Computational notebook: a two-helix minibinder against a DUF2867 domain-containing protein

The target carries a single tryptophan, and it lies in the modelled binding site, on a helix where its broad aromatic face can meet a partner. Nonpolar and aromatic side chains surround it, while a pair of aspartates lies toward another edge of the site. The protein is a DUF2867 domain-containing protein from Actinomycetes, and the sequence below may be one domain of it. The binder is a 64-residue chain folded as two helices. Every structure and every outcome here came out of a computer model; nothing has been checked at the bench.

Target sequence: MSASADRFDRIDYRDTYSVALPEPMDAPAFCARILEAAPRWLEMLLSARDVVAGRLGFQTQERNYGRSVHLSVGGKFGPLVVRSIEADRVVCADSDPHLAFRAIFTTREGIAPRGSFTTEVQLNDTLGRAYFAVVKPFHRLIIPSLVSAPFPGKAVAE

Starting binder sequence: EEEEEEELETLLKYAIDLFIFAAAAAFAIEENGGDGDRDEVREIVQHALYFAFEIFRRVRRRRR

The two are predicted to dock like this:
């Protein structure tokens, strides 16, 4: 099995939003802070999505989040599945034949600690490209707000 | 046939996701104090919903 099984053949879209951390923390803690600060309306929308998807015959696996988030490999946050958990990097991903994407939480320690959220997308055909074209403006609107929510500063585009 | 059913499931997922993104955009704008409250956001929401409805119609016709 190739060591690149979780690598994209190419990255068709990438962005990064970073924020100053008020204290050093590792990537799992950074990820957990963002998920725990997620607004209630977002949690309700994702729950509603899972109910609707189940009613339409899709496979769903809901997890109940309390306000204390537990990260585990294989855990789900909406469409994202946690693929790996390391001290400086948490990777979540989802894919289908038309597109693949992953969300990567990283932290950099030192005298000015920062957390970063990177989105990478591979677009495999016209349907995937059309879907992502519609999603992209929403992504660019929503993600900086979510990354900023638990921290005193605002996330900045890198 | 297995490939066709898998594609229909993917299309339905996309349609549902587009509805969710439209709702999320409305909430995110309100939470941020209206900084993104523009006619442009309304237009992208309308286009996303139109695309989702078209997907939904195609899937339902195929499943009948």
């Amino acid at each position: 099995m190739s060591a690149s099984a979780d690598r994209f053949d190419r990255i068709d879209y990438r962005d990064t939003y970073s924020v100053a951390l008020p204290e050093p923390m590792d990537a799992p803690a950074f990820c957990a802070r963002i998920l725990e600060a997620a607004p209630r309306w977002l949690e309700m929308l994702l729950s509603a999505r899972d109910v609707v998807a189940g009613r339409l015959g899709f496979q769903t696996q809901e997890r109940n989040y309390g306000r204390s988030v537990h990260l585990s490999v294989g855990g789900k946050f909406g469409p994202l599945v946690v693929r790996s958990i390391e001290a400086d990097r948490v990777v979540c991903a989802d894919s289908d034949p038309h597109l693949a994407f992953r969300a990567i939480f990283t932290t950099r320690e030192g005298i000015a600690p920062r957390g970063s959220f990177t989105t990478e997308v591979q677009l495999n055909d016209t349907l995937g490209r059309a879907y992502f074209a519609v999603v992209k403006p929403f992504h660019r609107l929503i993600i900086p707000s979510l990354v900023s929510a638990p921290f005193p500063g605002k996330a900045v585009a890198e | 046939e297995e490939e066709e059913e898998e594609e229909l499931e993917t299309l339905l997922k996309y349609a549902i996701d587009l509805f969710i993104f439209a709702a999320a955009a409305a909430f995110a704008i309100e939470e941020n104090g209206g900084d993104g409250d523009r006619d442009e956001v309304r237009e992208i929401v309308q286009h996303a919903l139109y695309f989702a409805f078209e997907i939904f119609r195609r899937v339902r016709r195929r499943r009948r």

The tryptophan is target Trp41. Near it on target helices are Leu45, Phe138, Leu141 and Ile142; the aspartates are Asp94 and Asp96, on strands. The model could not place the starting binder on the target with any certainty, so its contacts cannot be described. It served as the first parent sequence.

Trial 1. Three mutations were made in binder helix 1: phenylalanine 21 to tyrosine, alanine 25 to glycine and alanine 28 to isoleucine. Predicted affinity was essentially unchanged, and the parent sequence was kept. The first mutation adds a hydroxyl to an aromatic ring, the second removes a methyl group, and the third adds nonpolar bulk. Neither the parent nor the variant had a dependable placement, so no contact can be credited or blamed.

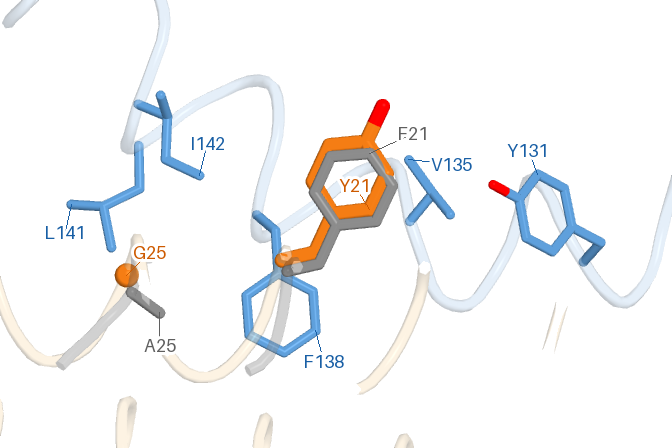
Phenylalanine 21 to tyrosine and alanine 25 to glycine, with the old side chains in gray, the new ones in orange and target residues Tyr131, Val135, Phe138, Leu141 and Ile142 in blue. The close-ups each come from a single predicted structure, whose polar contacts are dashed; the text follows the consensus of the predictions, so the two can differ.

Trial 2. The mutations were alanine 22 to methionine and glutamate 31 to arginine, both in helix 1. Computed binding held level with the parent sequence, which stayed in place. One mutation lengthens a small nonpolar side chain, and the other reverses a charge near the end of the helix. Again the model settled on no reliable arrangement, so the contacts do not show why these changes made no difference.

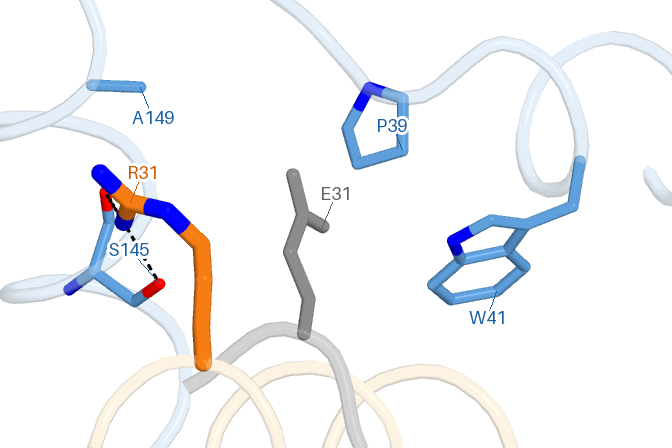
Glutamate 31 to arginine, shown with target residues Pro39, Trp41, Ser145 and Ala149.

Trial 3. Phenylalanine 21 to tyrosine was tried again, now with asparagine 32 to arginine at the end of helix 1 and glutamine 46 to glutamate in helix 2. No predicted gain or loss of note followed, and the parent sequence remained. The two new mutations add one positive and one negative charge. With the binder's position still uncertain, the effect of those charges at the interface could not be read.

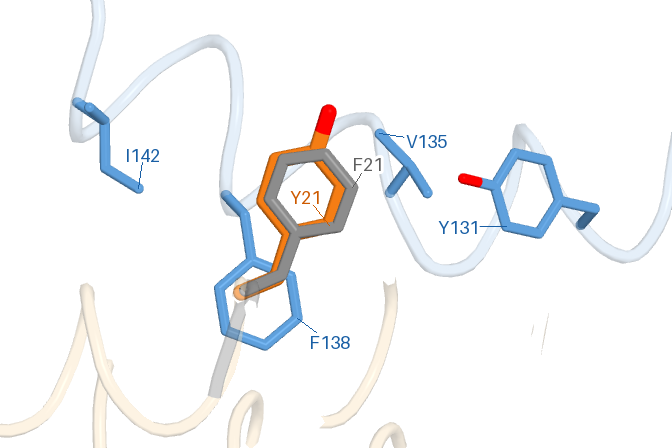
Phenylalanine 21 to tyrosine, shown with target residues Tyr131, Val135, Phe138 and Ile142.

Trial 4. Glutamate 31 to glutamine and valine 45 to isoleucine were combined, one in each helix. Predicted affinity stayed about where it was, so neither mutation was carried forward. This time some contacts could be seen in the variant: Ile45 rested against target Phe138, a sensible nonpolar pairing, and the now uncharged Gln31 only grazed Trp41. The parent offered no contacts for comparison, so it is unclear whether either one was new.

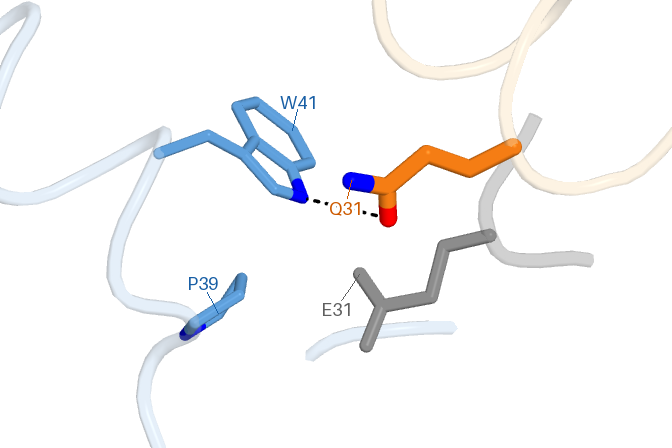
Glutamate 31 to glutamine, shown with target residues Pro39 and Trp41.

Trial 5. Leucine 11 to isoleucine and alanine 24 to histidine were made together in helix 1. Computed binding went down, and the parent sequence was retained. The first mutation only reshapes a nonpolar side chain, whereas the second puts a larger, more polar ring where a methyl group had been. No trustworthy contacts were available before or after, so the cause remains open, as does the share of each mutation.

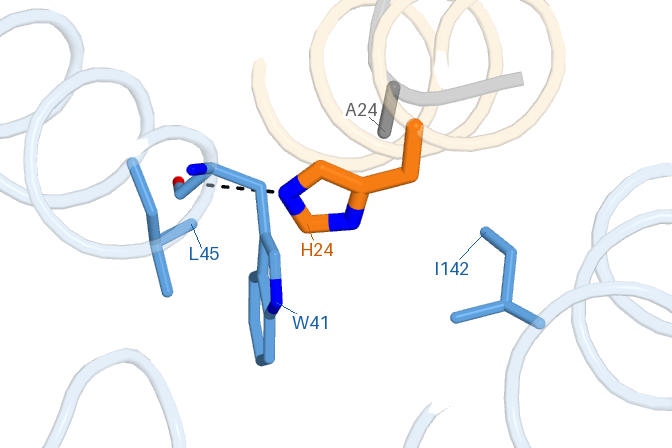
Alanine 24 to histidine, shown with target residues Trp41, Leu45 and Ile142.

Trial 6. Phenylalanine 21 to tyrosine and alanine 28 to isoleucine returned, joined by isoleucine 44 to asparagine in helix 2. Predicted affinity rose, and all three mutations entered the new parent sequence. The binder now had a clear modelled position. Tyr21 lay against target Val135 and Phe138, Ile28 reached Trp41, Leu141, Ile142 and Ser145, and Asn44 touched Pro137 and Phe138. The nonpolar bulk of Ile28 plausibly suits its greasy surroundings. However, the first two mutations had made no difference alongside glycine 25 in trial 1, so the gain cannot be assigned to any one change.

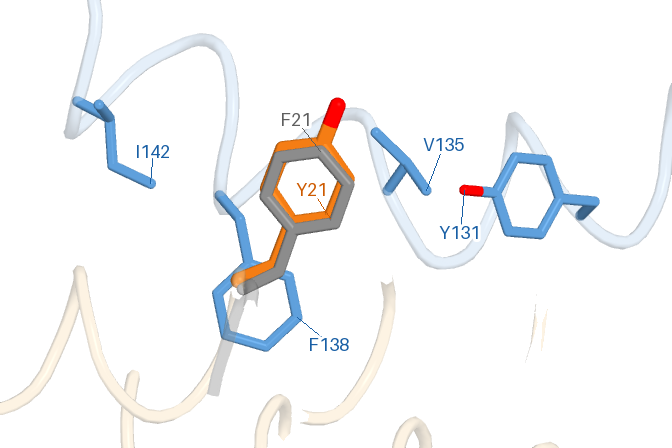
Phenylalanine 21 to tyrosine, shown with target residues Tyr131, Val135, Phe138 and Ile142.

Trial 7. The mutations were alanine 24 to methionine in helix 1, with valine 45 to alanine and alanine 48 to glycine in helix 2. There was a large predicted loss, and the parent sequence stood. In the parent, Ala24 sat against target Trp41 and Ile142, while Val45 and Ala48 both touched Phe138. The variant lost its clear placement altogether. Trimming two side chains beside Phe138 may have weakened that nonpolar contact, though the longer Met24 could equally have contributed.

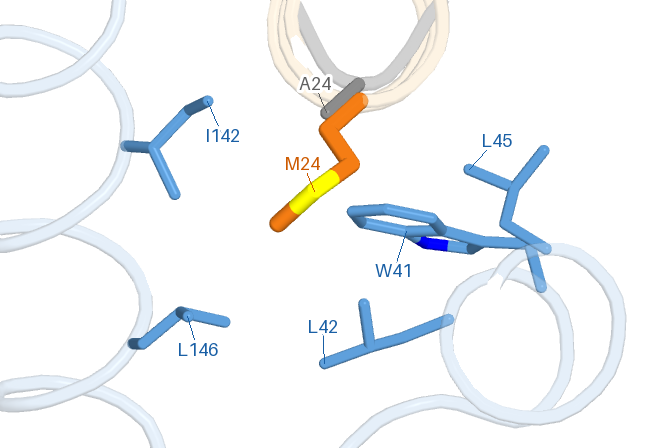
Alanine 24 to methionine, shown with target residues Trp41, Leu42, Leu45, Ile142 and Leu146.

Trial 8. Glutamate 9 to lysine, alanine 24 to tryptophan and phenylalanine 51 to leucine were tested together. Predicted affinity fell, and none was kept. Lys9 held its contact with target Phe58 and added Leu56, including a hydrogen bond to that residue's backbone. Trp24 kept Trp41 and Ile142 and gained Leu42 and Leu146. Yet binder residues Ile20, Ala23 and Phe27 all lost Leu45, and Leu51 kept Val134 but not Ala130 or Tyr131. One possible reading is that the bulk of Trp24 cost its neighbors more than it earned.

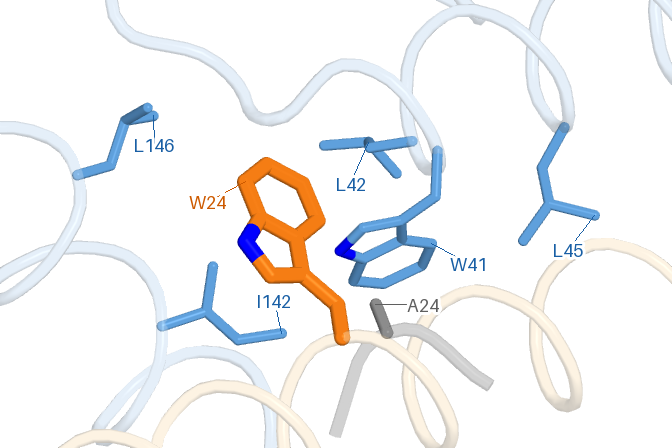
Alanine 24 to tryptophan, shown with target residues Trp41, Leu42, Leu45, Ile142 and Leu146.

Trial 9. Tyrosine 14 to arginine and phenylalanine 27 to methionine were introduced in helix 1. Computed binding decreased, leaving the parent sequence unchanged. Tyr14 had formed a hydrogen bond with target Asp96 and touched His98, Leu99, Leu127 and Tyr131. Arg14 made salt bridges with Asp94 and Asp96 but gave up His98 and Leu127. Met27 kept Trp41 and lost Leu45. The new charge pairs apparently did not repay the lost aromatic and nonpolar contact, although the two mutations were not separated.

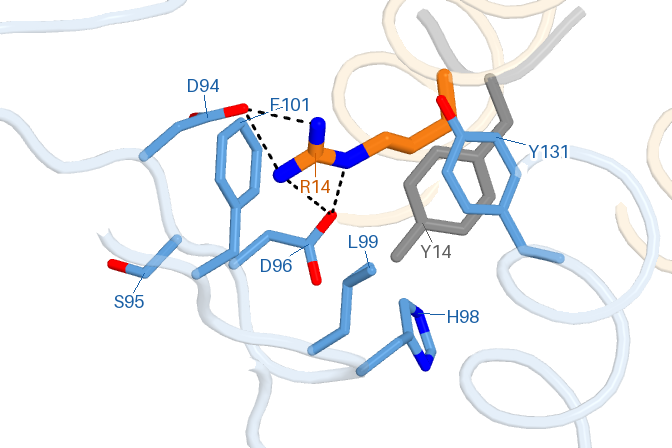
Tyrosine 14 to arginine, shown with target residues Asp94, Ser95, Asp96, His98, Leu99, Phe101 and Tyr131.

Trial 10. Three leucines of helix 1 were altered: leucine 11 to phenylalanine, leucine 12 to methionine and leucine 18 to methionine. The predicted loss was large, and the parent sequence was retained. Before the change, Leu11 met target Leu127, Leu12 met Leu56, and Leu18 met Tyr131 and Val134. Afterward no reliable placement remained. All three replacements are nonpolar, so shape and size probably mattered more than greasiness, but which position was decisive is unknown.

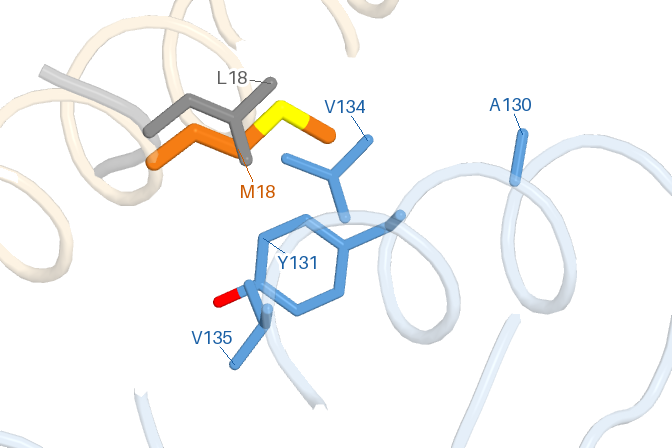
Leucine 18 to methionine, shown with target residues Ala130, Tyr131, Val134 and Val135.

Trial 11. Threonine 10 to isoleucine was paired with asparagine 32 to arginine, both in helix 1. Predicted affinity increased, and both mutations joined the parent sequence. Thr10 had touched target Asp96; Ile10 kept that contact and added Pro97, a nonpolar neighbor that fits its greasier side chain. Arg32 made only faint contact with Leu141 and Ser145. Elsewhere, Lys13 moved off Phe58 and Glu31 off Trp41. Ile10 looks the likelier contributor, but the pair was never split.

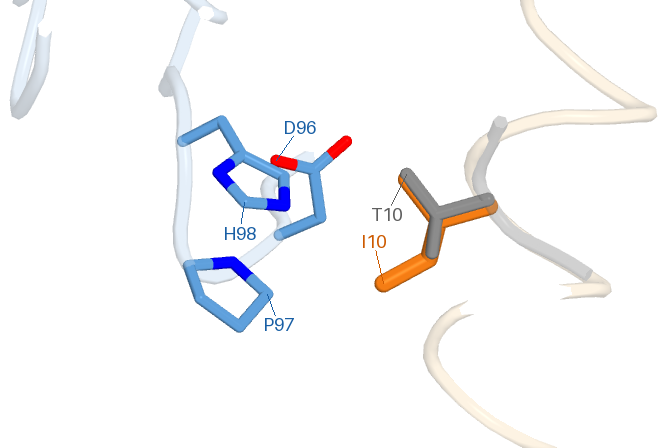
Threonine 10 to isoleucine, shown with target residues Asp96, Pro97 and His98.

Trial 12. Lysine 13 to leucine and tyrosine 21 to glutamine were made in helix 1. The result was a predicted loss, and neither was carried forward. Lys13 had formed a salt bridge with target Asp94; Leu13 instead touched Arg49 and Phe58. Gln21 kept Phe138 and gained Ile142, but lost Val135. Nearby, Ile10 no longer met Pro97, and Tyr14 no longer met Leu127. Losing a charge pair and an aromatic ring together offers a reasonable explanation, without saying which counted more.

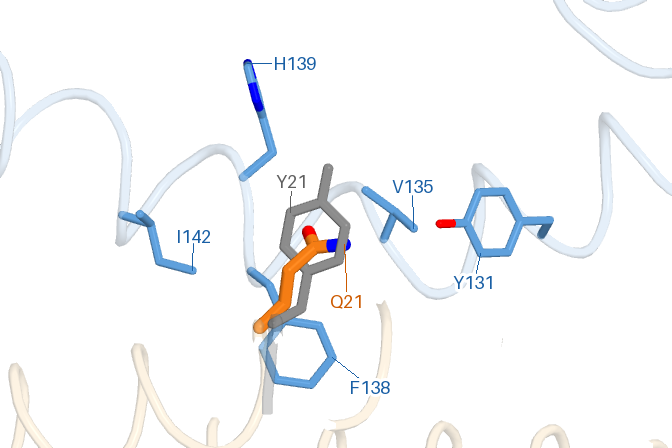
Tyrosine 21 to glutamine, shown with target residues Tyr131, Val135, Phe138, His139 and Ile142.

Trial 13. The mutations were isoleucine 10 to leucine and tyrosine 21 to methionine. Predicted affinity decreased, and the parent sequence stayed. Leu10 still touched target Asp96 but not Pro97. Met21 kept both of tyrosine's partners, Val135 and Phe138, and added Ile142. Glu7 and Leu18 also picked up contacts. The tally of neighbors therefore does not account for the drop; the missing Pro97 contact is one candidate, the missing aromatic ring another.

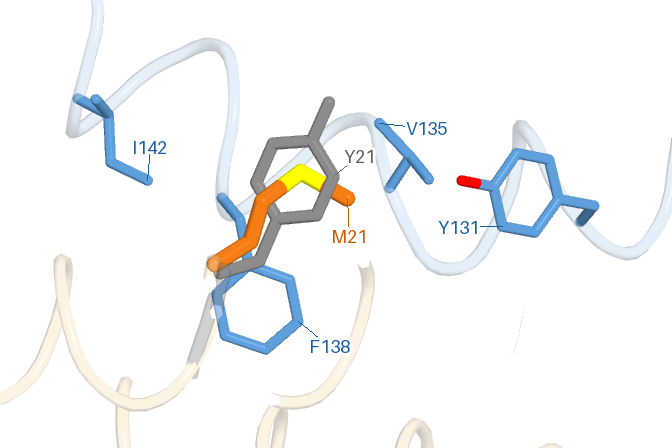
Tyrosine 21 to methionine, shown with target residues Tyr131, Val135, Phe138 and Ile142.

Trial 14. Leucine 8 to isoleucine in helix 1 was combined with histidine 47 to threonine in helix 2. Computed binding went up, and both mutations were adopted into the parent sequence. Residue 8 had no steady contact with the target in either form. His47 had only brushed target Val134, whereas the smaller Thr47 settled against it. That closer contact may explain the gain, though a contribution from Ile8 cannot be excluded.

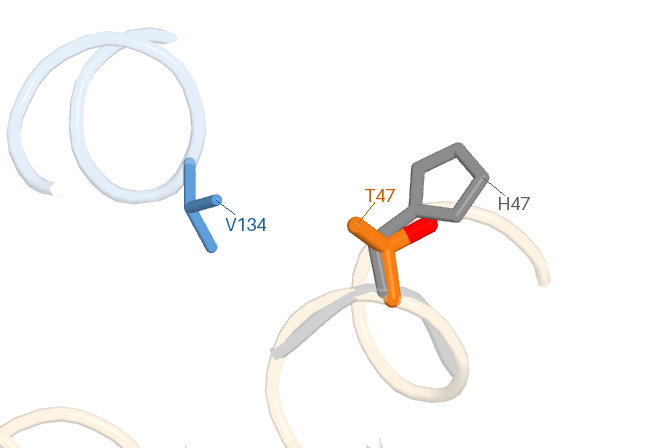
Histidine 47 to threonine, shown with target residue Val134.

Trial 15. Isoleucine 16 to leucine, alanine 23 to arginine and alanine 25 to glycine were placed in helix 1. Predicted affinity fell, and the parent sequence was kept. Leu16 held target Val52 and added Arg49 and Ala53. Arg23 stayed against Leu45, an awkward partner for a charged group. Gly25, lacking a side chain, had only loose contact where Ala25 had rested on Phe138. The changes at 23 and 25 seem likelier causes than the one at 16, but this trial alone cannot tell.

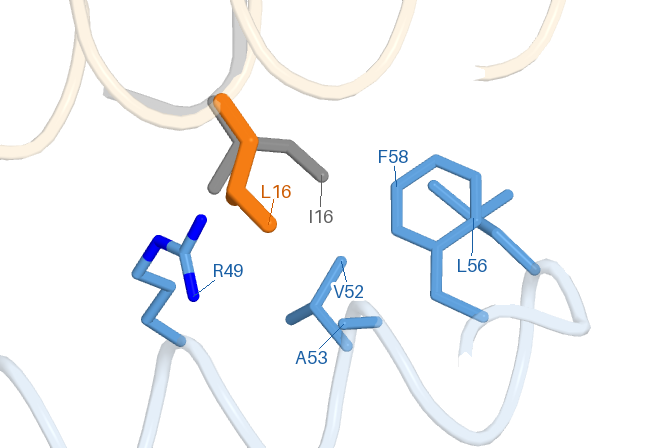
Isoleucine 16 to leucine, shown with target residues Arg49, Val52, Ala53, Leu56 and Phe58.

Trial 16. Isoleucine 16 to leucine was repeated, this time with lysine 13 to asparagine. Computed binding was practically the same, so the parent sequence did not change. Asn13 gave up the salt bridge with target Asp94 but formed a hydrogen bond with Arg49 and touched Phe58. Leu16 made the same contacts as in trial 15. One polar interaction may have made up for the other.

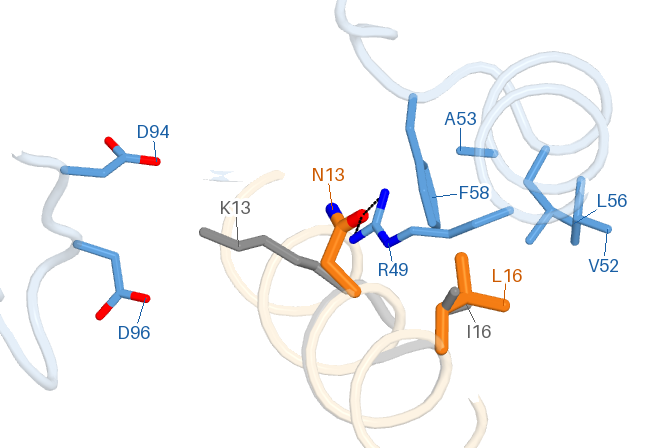
Isoleucine 16 to leucine and lysine 13 to asparagine, shown with target residues Arg49, Val52, Ala53, Leu56, Phe58, Asp94 and Asp96.

The best design overall was the parent sequence left by trial 14. It combines seven mutations: isoleucine 8, isoleucine 10, tyrosine 21, isoleucine 28, arginine 32, asparagine 44 and threonine 47. Its predicted affinity is far above that of the start, and its modelled placement is clear.

Final binder sequence: EEEEEEEIEILLKYAIDLFIYAAAAAFIIEERGGDGDRDEVRENVQTALYFAFEIFRRVRRRRR

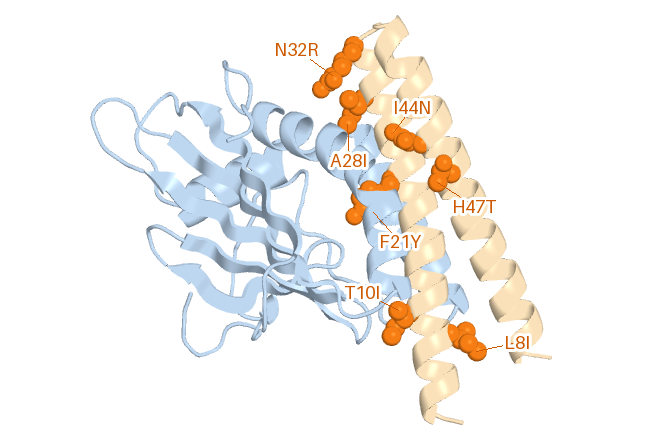
The whole final complex, with the target in pale blue, the binder in pale orange and the side chains that differ from the start as orange spheres.

What this target wants, according to the predictions, is a mostly nonpolar helix 1 with polar groups at chosen points. Around target Trp41, Leu45 and Ile142, they favor a small alanine at binder position 24: histidine, methionine and tryptophan there all came with losses, though never alone. Phenylalanine 27 and isoleucine 28 supply nonpolar bulk beside it. Leucines 11, 12 and 18 are best left alone, since changes there accompanied losses.

Near the aspartates, tyrosine 14 is favored over arginine, for it joins a hydrogen bond to broad contact. Position 13 appears to want a polar side chain: lysine pairs with Asp94, asparagine was tolerated, and leucine came with a loss. Isoleucine 10 suits Pro97 better than threonine or leucine seemed to. Position 16 accepts isoleucine and probably leucine.

Around Phe138, tyrosine 21 is preferred to glutamine or methionine, while its advantage over phenylalanine is unproven. Alanine 25, valine 45 and alanine 48 add modest nonpolar contact, and cutting them back is a risk. In helix 2, threonine 47 fits against Val134, and phenylalanine 51 covers Ala130, Tyr131 and Val134. The things to avoid are oversized groups at 24, charge in place of tyrosine 14, and glycine where a small side chain touches Phe138. Most mutations were tested in company, so these are leanings to test one at a time, not settled rules.